# Mutating an antibody against ribosomal protein eL31

Our target was large ribosomal subunit protein eL31, from unclassified Euryarchaeota.

Target sequence: MAEQEEERIMIVPLRAAWAASRTDRTPRAIKAIREHVKQHLKPDRIFIDDVLNEFLWKRGREHPPRRIRIKAIKFEDGSAVVSLPED

Starting antibody Fv, numbered sequentially along each chain: VH: QVQLVQSGAEVKKPGASVKVSCKASGYTFTYELSNWVRQAPGQGLEWMGEIFLNNGETYYDEKFQGRVTMTRDTSISTAYMELSRLRSDDTAVYYCARSFLSRGPGAEYWGQGTTVTVSS VL: DIQMTQSPSFLSASVGDRVTITCRASQSIGSSLAWYQQKPEKAPKRLIYKASRLESGVPSRFSGSGSGTEFTLTISSLQPEDFATYYCQQNNTYPQTFGQGTKLEIK

Predicted starting complex, target first:
Amino acid sequence: MAEQEEERIMIVPLRAAWAASRTDRTPRAIKAIREHVKQHLKPDRIFIDDVLNEFLWKRGREHPPRRIRIKAIKFEDGSAVVSLPED
Amino acid sequence: QVQLVQSGAEVKKPGASVKVSCKASGYTFTYELSNWVRQAPGQGLEWMGEIFLNNGETYYDEKFQGRVTMTRDTSISTAYMELSRLRSDDTAVYYCARSFLSRGPGAEYWGQGTTVTVSS
Amino acid sequence: DIQMTQSPSFLSASVGDRVTITCRASQSIGSSLAWYQQKPEKAPKRLIYKASRLESGVPSRFSGSGSGTEFTLTISSLQPEDFATYYCQQNNTYPQTFGQGTKLEIK
């Protein structure tokens, strides 16, 4: 209980993913999310929650969202977990 | 009370594979990693890799890349480590260990160890 | 890979002595370091996490300090049950790595 977790809600633009070839868009969107979290929270490692992953893939490889609102939590061990915000 | 119970000792010939199980009970943490660590006779601890139990994501030490596979079955709270193409220098005690993202670096709970002996 | 070097590799001391074991990282690991005690034929036990935080149930004679590249484990008054091998582990950077161990014998 003495350790504080850092939590941020971020909007990640995914425009760079939409500039890629159609079959690379969703993988590129995931990469953009990872890089954004790495830059802003500087975690030792990043885990993407299954719900967020399913959300990004629900429209296939070619139609990720153009931007996404995420929740990123950095934990006491230096890891970050990235998920969908609940509201 | 947290318990990690591993499968029993194994004797294998070179070239075979071994799969060690690690069943957890007694806790309700949200985000957890299963680490696998081995110790050859008279030697120190050697980290092999880990699996994020929530999503199955793995990271293996390069020394074991291509020979190790870590999996889990969340329905029975069990993690697995399989090591293939065994050699005599794979003889060691294999530990599973749990770390939790909210409880700091390092592994808080350890299994009892599984002795794997590789001999001709 | 981050190399973790412990010193000394072997230590002999008497009951009541103050004992210090050092762990050096080949590059900065912040405070992402744990100390373990391992007795013969037993699994390791975490004593200290995040360099200086004492695990619940570990006697207060154990303490840890350091950040960056140099870390110490101190036993302020050595007891007979402290005969064991001690390991540091970094988990700042993949692959996670252990020091080679320090075997503590009590005279």

All the structures and binding outcomes here were computed predictions, not measurements.

## 1. Heavy Y31V and light N92W

We began with heavy Y31V and light N92W, which the model judged far less likely to bind than the starting design. Heavy Y31 had rested against target F75 and V81, while light N92 only grazed target D44 and R45. The mutant could not be placed reliably, so a valine too short and a tryptophan too bulky both remained possible explanations.

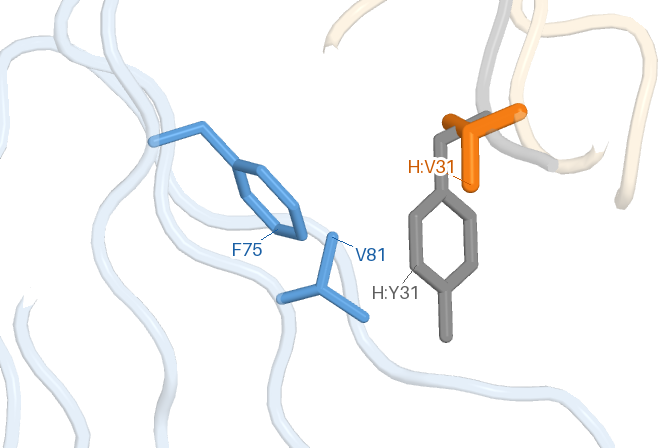
Heavy Y31V is overlaid on the earlier pose, with the old side chain gray, the new one orange, and target F75 and V81 blue. These views use one predicted model apiece and draw its polar contacts as dashes; the text counts only contacts that most of the models share.

## 2. Heavy E57V and heavy L101N

Predicted binding also became far less likely with heavy E57V and L101N. Heavy E57 had formed a salt bridge with target R34 and touched F47; heavy L101 had nestled against target F75, D77 and S79. No dependable pose emerged, but notice the exchange: a charge gave way to a hydrophobic group, and a hydrophobic group to an amide. Either could have hurt.

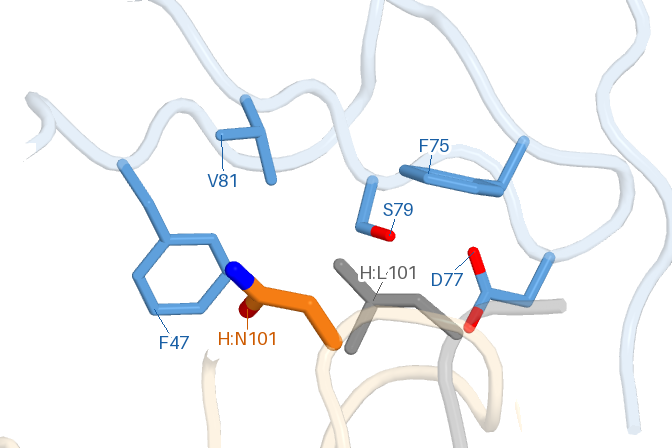
Heavy L101N is shown with target F47, F75, D77, S79 and V81.

## 3. Heavy Y31I and light N91D

Heavy Y31I with light N91D was much less likely to bind, by the model, so the starting design stayed. Light N91 had made a backbone hydrogen bond with target R45, and the new contacts were uncertain. Perhaps aspartate was unwelcome near acidic target D44, or isoleucine could not replace the ring lying on target F75 and V81.

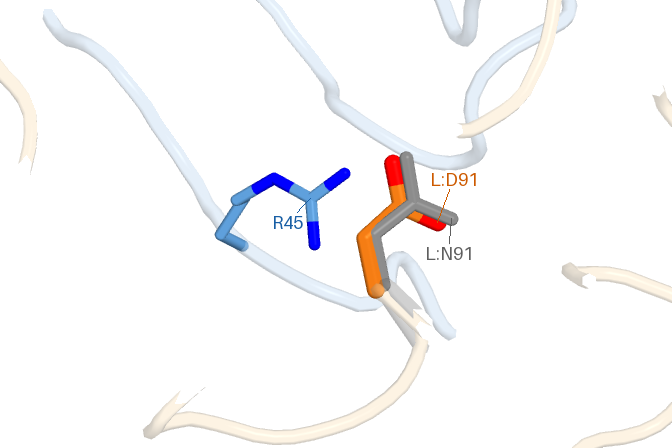
Light N91D is overlaid on the earlier pose beside target R45.

## 4. Heavy L53N and light Q96L

Next came heavy L53N and light Q96L, which the model found more likely to bind, making this the best design so far. Heavy position 53 had no lasting target contact before or after. Light Q96 had none either, but leucine there lay against target R45, plausibly suiting arginine's hydrocarbon stem.

The pose also shifted. Heavy E50 gained a salt bridge to target R45, and heavy Y31 traded target F75 for packing and a hydrogen bond with D49. Heavy E57 left target F47, and heavy L101 lost a backbone bond to target E76. Neither mutation could take sole credit, and both were carried forward.

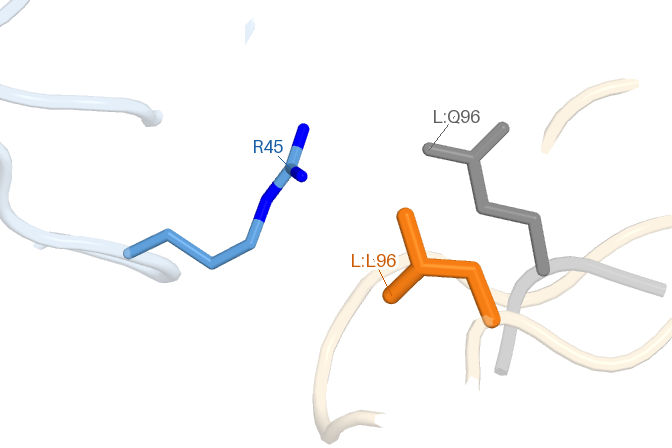
Light Q96L appears next to target R45.

## 5. Heavy L101N and light Y49R

Adding heavy L101N and light Y49R made modelled binding far less likely, and both were dropped. Heavy L101 had leaned on target F75. Light Y49, a framework residue, had touched target E76 and D77 and hydrogen-bonded to E76. Arginine might seem a natural partner for those acids, but the mutant had no reliable pose, possibly because both mutations disturbed packing.

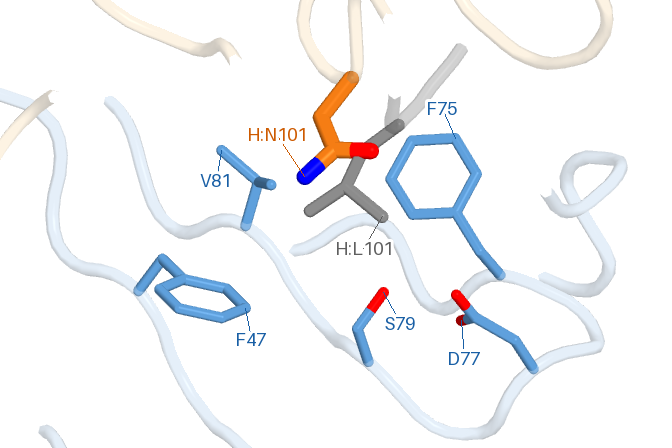
Heavy L101N is seen among target F47, F75, D77, S79 and V81.

## 6. Heavy N55S and light N92K

With heavy N55S and light N92K, the model rated binding more likely, and this mutant became the best design so far. Light N92 had only skimmed the target, whereas lysine reached target D44 and formed a salt bridge. At heavy position 55, serine kept contact with target D50 but gave up a hydrogen bond to the backbone of target I48. Elsewhere, heavy G104 gained a backbone bond to target E5, and light Y49 left target D77. The new charge pair was a plausible cause, though it was never tested alone.

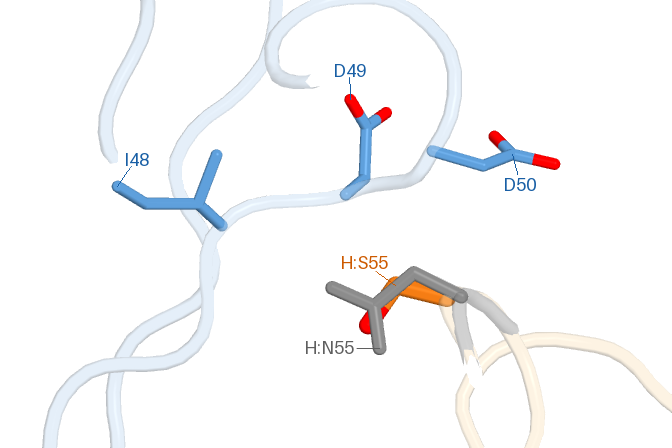
Heavy N55S is drawn with target I48, D49 and D50.

## 7. Heavy F52K and heavy Y59F

Heavy F52K and Y59F gave a mutant predicted to be far less likely to bind than the best design so far. Both original rings had pressed on target F47, and heavy F52 also on target V81. No trustworthy pose remained. A charge in that hydrophobic cluster seemed the likelier problem, although the lost hydroxyl could also have mattered.

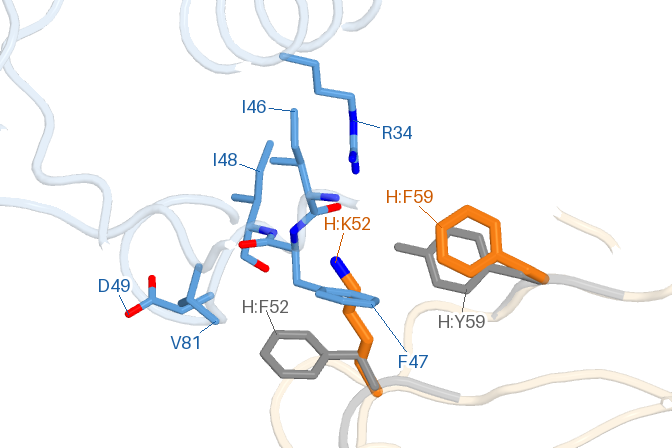
Heavy F52K and Y59F are overlaid on the earlier pose, with target residues including F47 and V81.

## 8. Heavy L33W and light S32H

The computed chance of binding fell sharply with heavy L33W and light S32H, so neither was kept. Heavy L33 had touched target F47, and light S32 had hydrogen-bonded to target D44. Both replacements were larger, which suggested crowding, but their placement was too uncertain to confirm it.

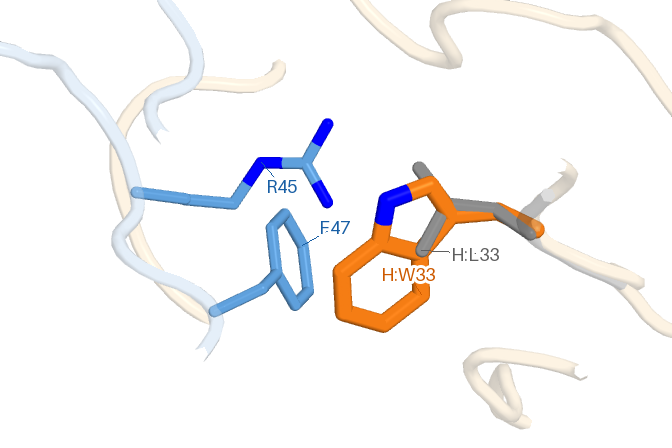
Heavy L33W is laid onto the earlier pose near target R45 and F47.

## 9. Heavy S102N and light K50R

What about heavy S102N with light K50R? The model found this mutant much less likely to bind, and it was discarded. Light K50 had paired with target E3 and D44. Arginine kept the D44 bridge but lost E3 and approached target K74, a like charge that may have repelled it. Heavy position 102 touched the target only faintly either way, while heavy N54 lost contacts with target D49 and D50. Conserving the charge had not conserved its partners.

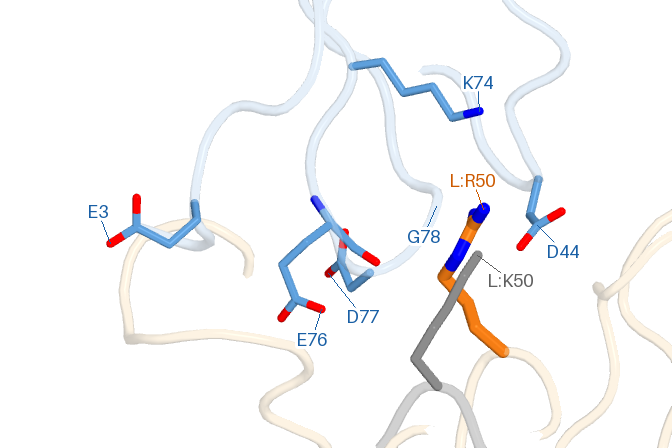
Light K50R is shown with target E3, D44, K74, E76, D77 and G78.

## 10. Heavy F52K and light Y49N

Heavy F52K returned alongside light Y49N, and predicted binding was far less likely than for the best design so far. The mutations removed the ring against target F47 and V81 and the tyrosine bonded to target E76, leaving no credible pose. Suspicion of the lysine grew, though it had again come with a second mutation.

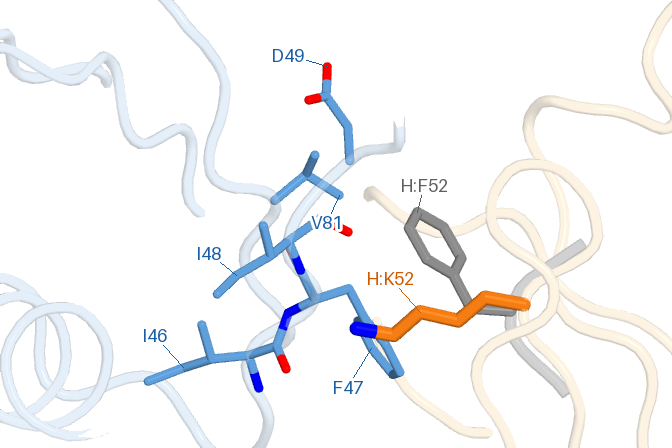
Heavy F52K is superimposed on the earlier pose with target I46, F47, I48, D49 and V81.

## 11. Heavy N54H and heavy L101N

Pairing heavy N54H with L101N left the antibody much less likely to bind, by the model, and neither stayed. Heavy N54 had fitted against target D49 and D50, hydrogen-bonding to both the side chain and backbone of D50. The new contacts were unresolved. Histidine may have spoiled that geometry, while asparagine probably suited target F75 less well than leucine had.

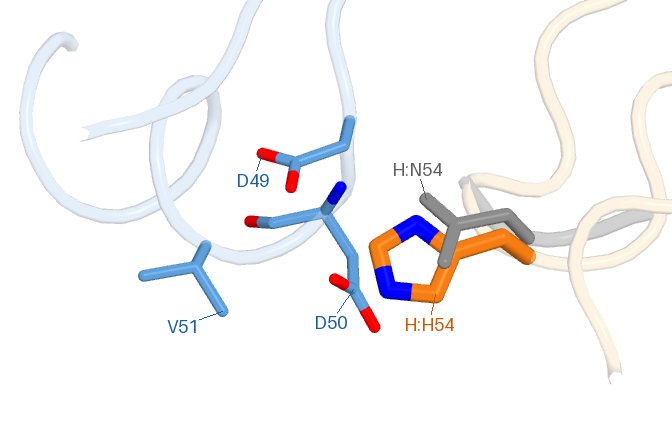
Heavy N54H is overlaid on the earlier pose beside target D49, D50 and V51.

## 12. Light N91F and light T93S

Light N91F and T93S made binding far less likely in the model and were set aside. Phenylalanine merely brushed target D44 and R45, without the backbone hydrogen bond that light N91 had made with R45. Light position 93 made no persistent contact in either form. Heavy Y31 and N54 also lost hold of target D49, suggesting that the disturbance had spread across the interface.

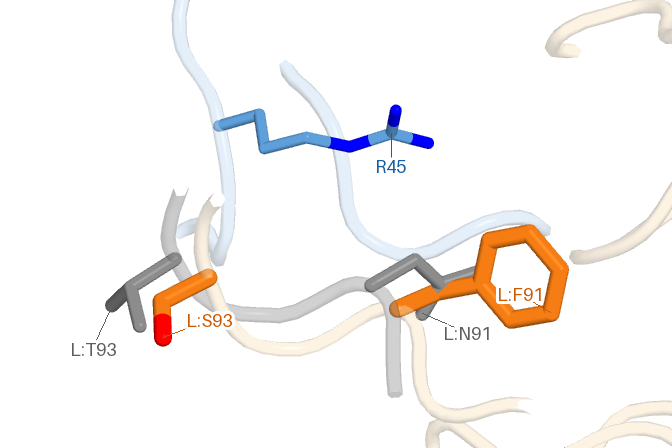
Light N91F and T93S appear with target R45.

## 13. Heavy S102G and heavy P105G

Heavy S102G and P105G made binding more likely in the model, giving us a new best design so far. Serine and proline had hardly reached the target. Now heavy G102 formed a backbone-to-backbone hydrogen bond with target E3, and the backbone of heavy residues 102 through 105 bonded to target D77. Heavy L101 also gained target V81.

In exchange, heavy S55 loosened from target D50, and heavy R103 left target E5 and E7. Glycine allows unusual backbone angles, and replacing proline frees a backbone NH, so together the mutations may have let this CDR-H3 loop cradle the aspartate.

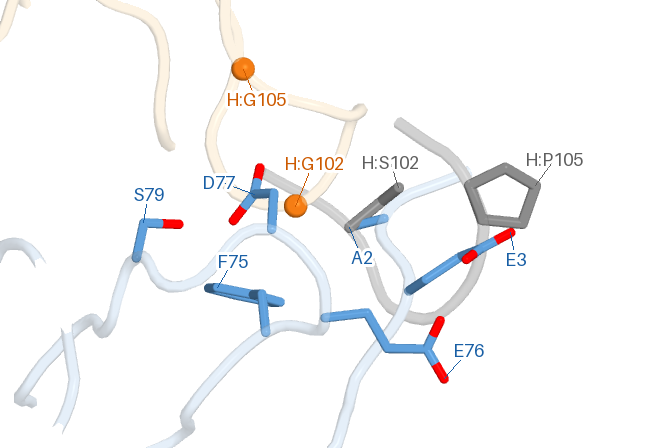
Heavy S102G and P105G are shown with target A2, E3, F75, E76, D77 and S79.

## 14. Heavy E50L and heavy S55I

Against that design, the mutant carrying heavy E50L and S55I was predicted to be far less likely to bind. Leucine lost the salt bridge to target R45 and found no stable substitute. Isoleucine settled against target D50 and N53, making more contact than serine had, but neighbouring heavy N54 lost its hydrogen bonds to target D50. The added packing apparently could not repay those polar losses.

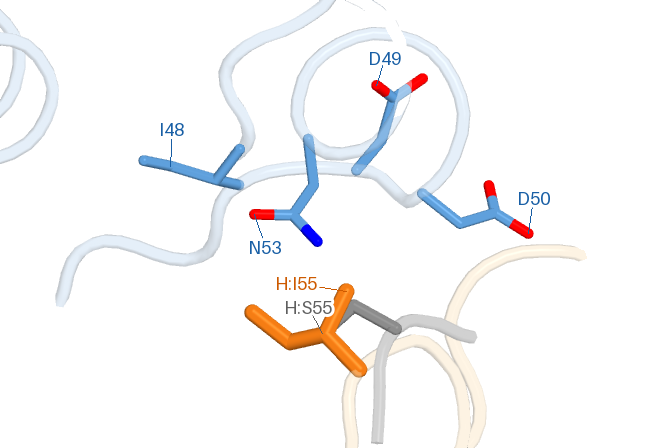
Heavy S55I is drawn beside target I48, D49, D50 and N53.

## 15. Heavy N54L and heavy L101W

The model put heavy N54L with L101W at a much lower likelihood of binding, and both were dropped. Leucine's side chain could not reproduce the hydrogen bonds to target D50. Tryptophan may have been too large for the place heavy L101 had occupied against target F47, F75 and V81. Without a reliable pose, both ideas remained inferences.

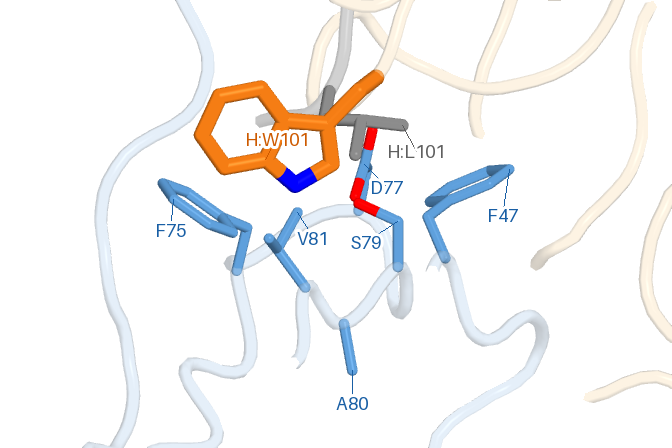
Heavy L101W appears among target F47, F75, D77, S79, A80 and V81.

## 16. Heavy Y31V and heavy E50F

With heavy Y31V and E50F, computed binding was far less likely than for the best design so far. Valine lost tyrosine's hydrogen bond and packing with target D49 and scarcely reached V81. Phenylalanine met target F47, but the salt bridge to target R45 vanished and heavy Y59 lost its own contact with F47. Hydrogen bonds from heavy N54 to target D50 and light Y94 to target R45 also went. Once again, a new hydrophobic contact seemed a poor trade for established polar ones.

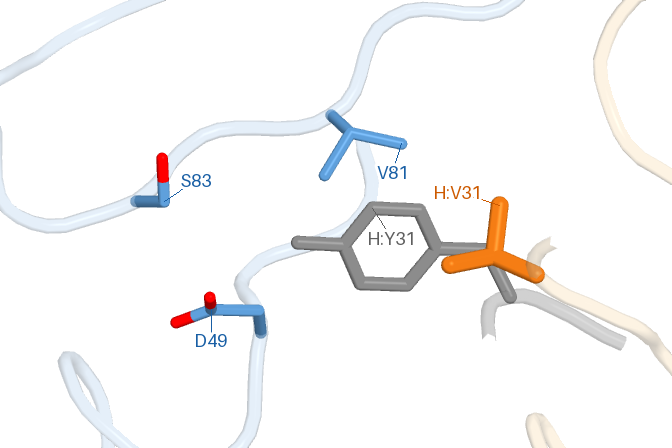
Heavy Y31V is shown with target D49, V81 and S83.

## What this target wanted

The best design overall was mutant 13, far more likely to bind than the start, by the model. It carried heavy L53N, N55S, S102G and P105G, with light N92K and Q96L.

Final sequence: VH: QVQLVQSGAEVKKPGASVKVSCKASGYTFTYELSNWVRQAPGQGLEWMGEIFNNSGETYYDEKFQGRVTMTRDTSISTAYMELSRLRSDDTAVYYCARSFLGRGGGAEYWGQGTTVTVSS VL: DIQMTQSPSFLSASVGDRVTITCRASQSIGSSLAWYQQKPEKAPKRLIYKASRLESGVPSRFSGSGSGTEFTLTISSLQPEDFATYYCQQNKTYPLTFGQGTKLEIK

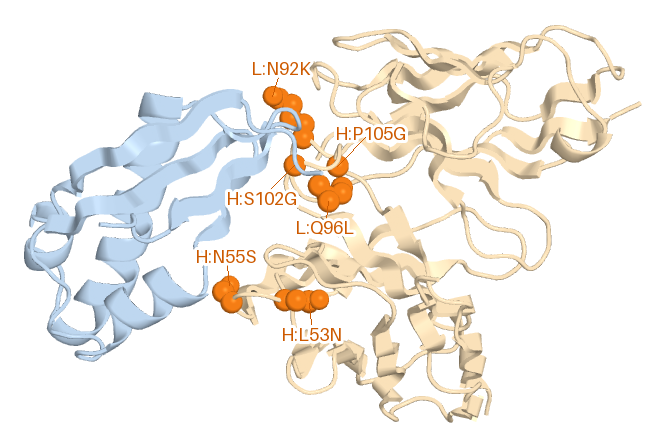
The whole final complex shows the target in pale blue, the binder in pale orange, and side chains changed from the start as orange spheres.

So what should we take away? The predictions favored a hydrophobic centre, with leucines at heavy 33 and 101 and aromatic rings at heavy 52 and 59 around target F47. Heavy L101 also covered target F75 and V81.

Around that centre, they favored matched charges: heavy E50 and E57 facing target R45 and R34, respectively, light K92 facing target D44, and light K50 and R53 at the target's E3 and E76 patch. Hydrogen bonds joined heavy Y31 to target D49, heavy N54 to target D50, and light N91 and Y94 to target R45. A glycine-rich stretch at heavy 102 to 105 offered its backbone to target D77.

Because mutations came in pairs, the warnings for single positions were tentative. Still, the predictions argued against charged, amide or oversized side chains in the centre, against shortening heavy Y31, against arginine at light 50, and against trading salt bridges or hydrogen bonds for hydrophobic bulk.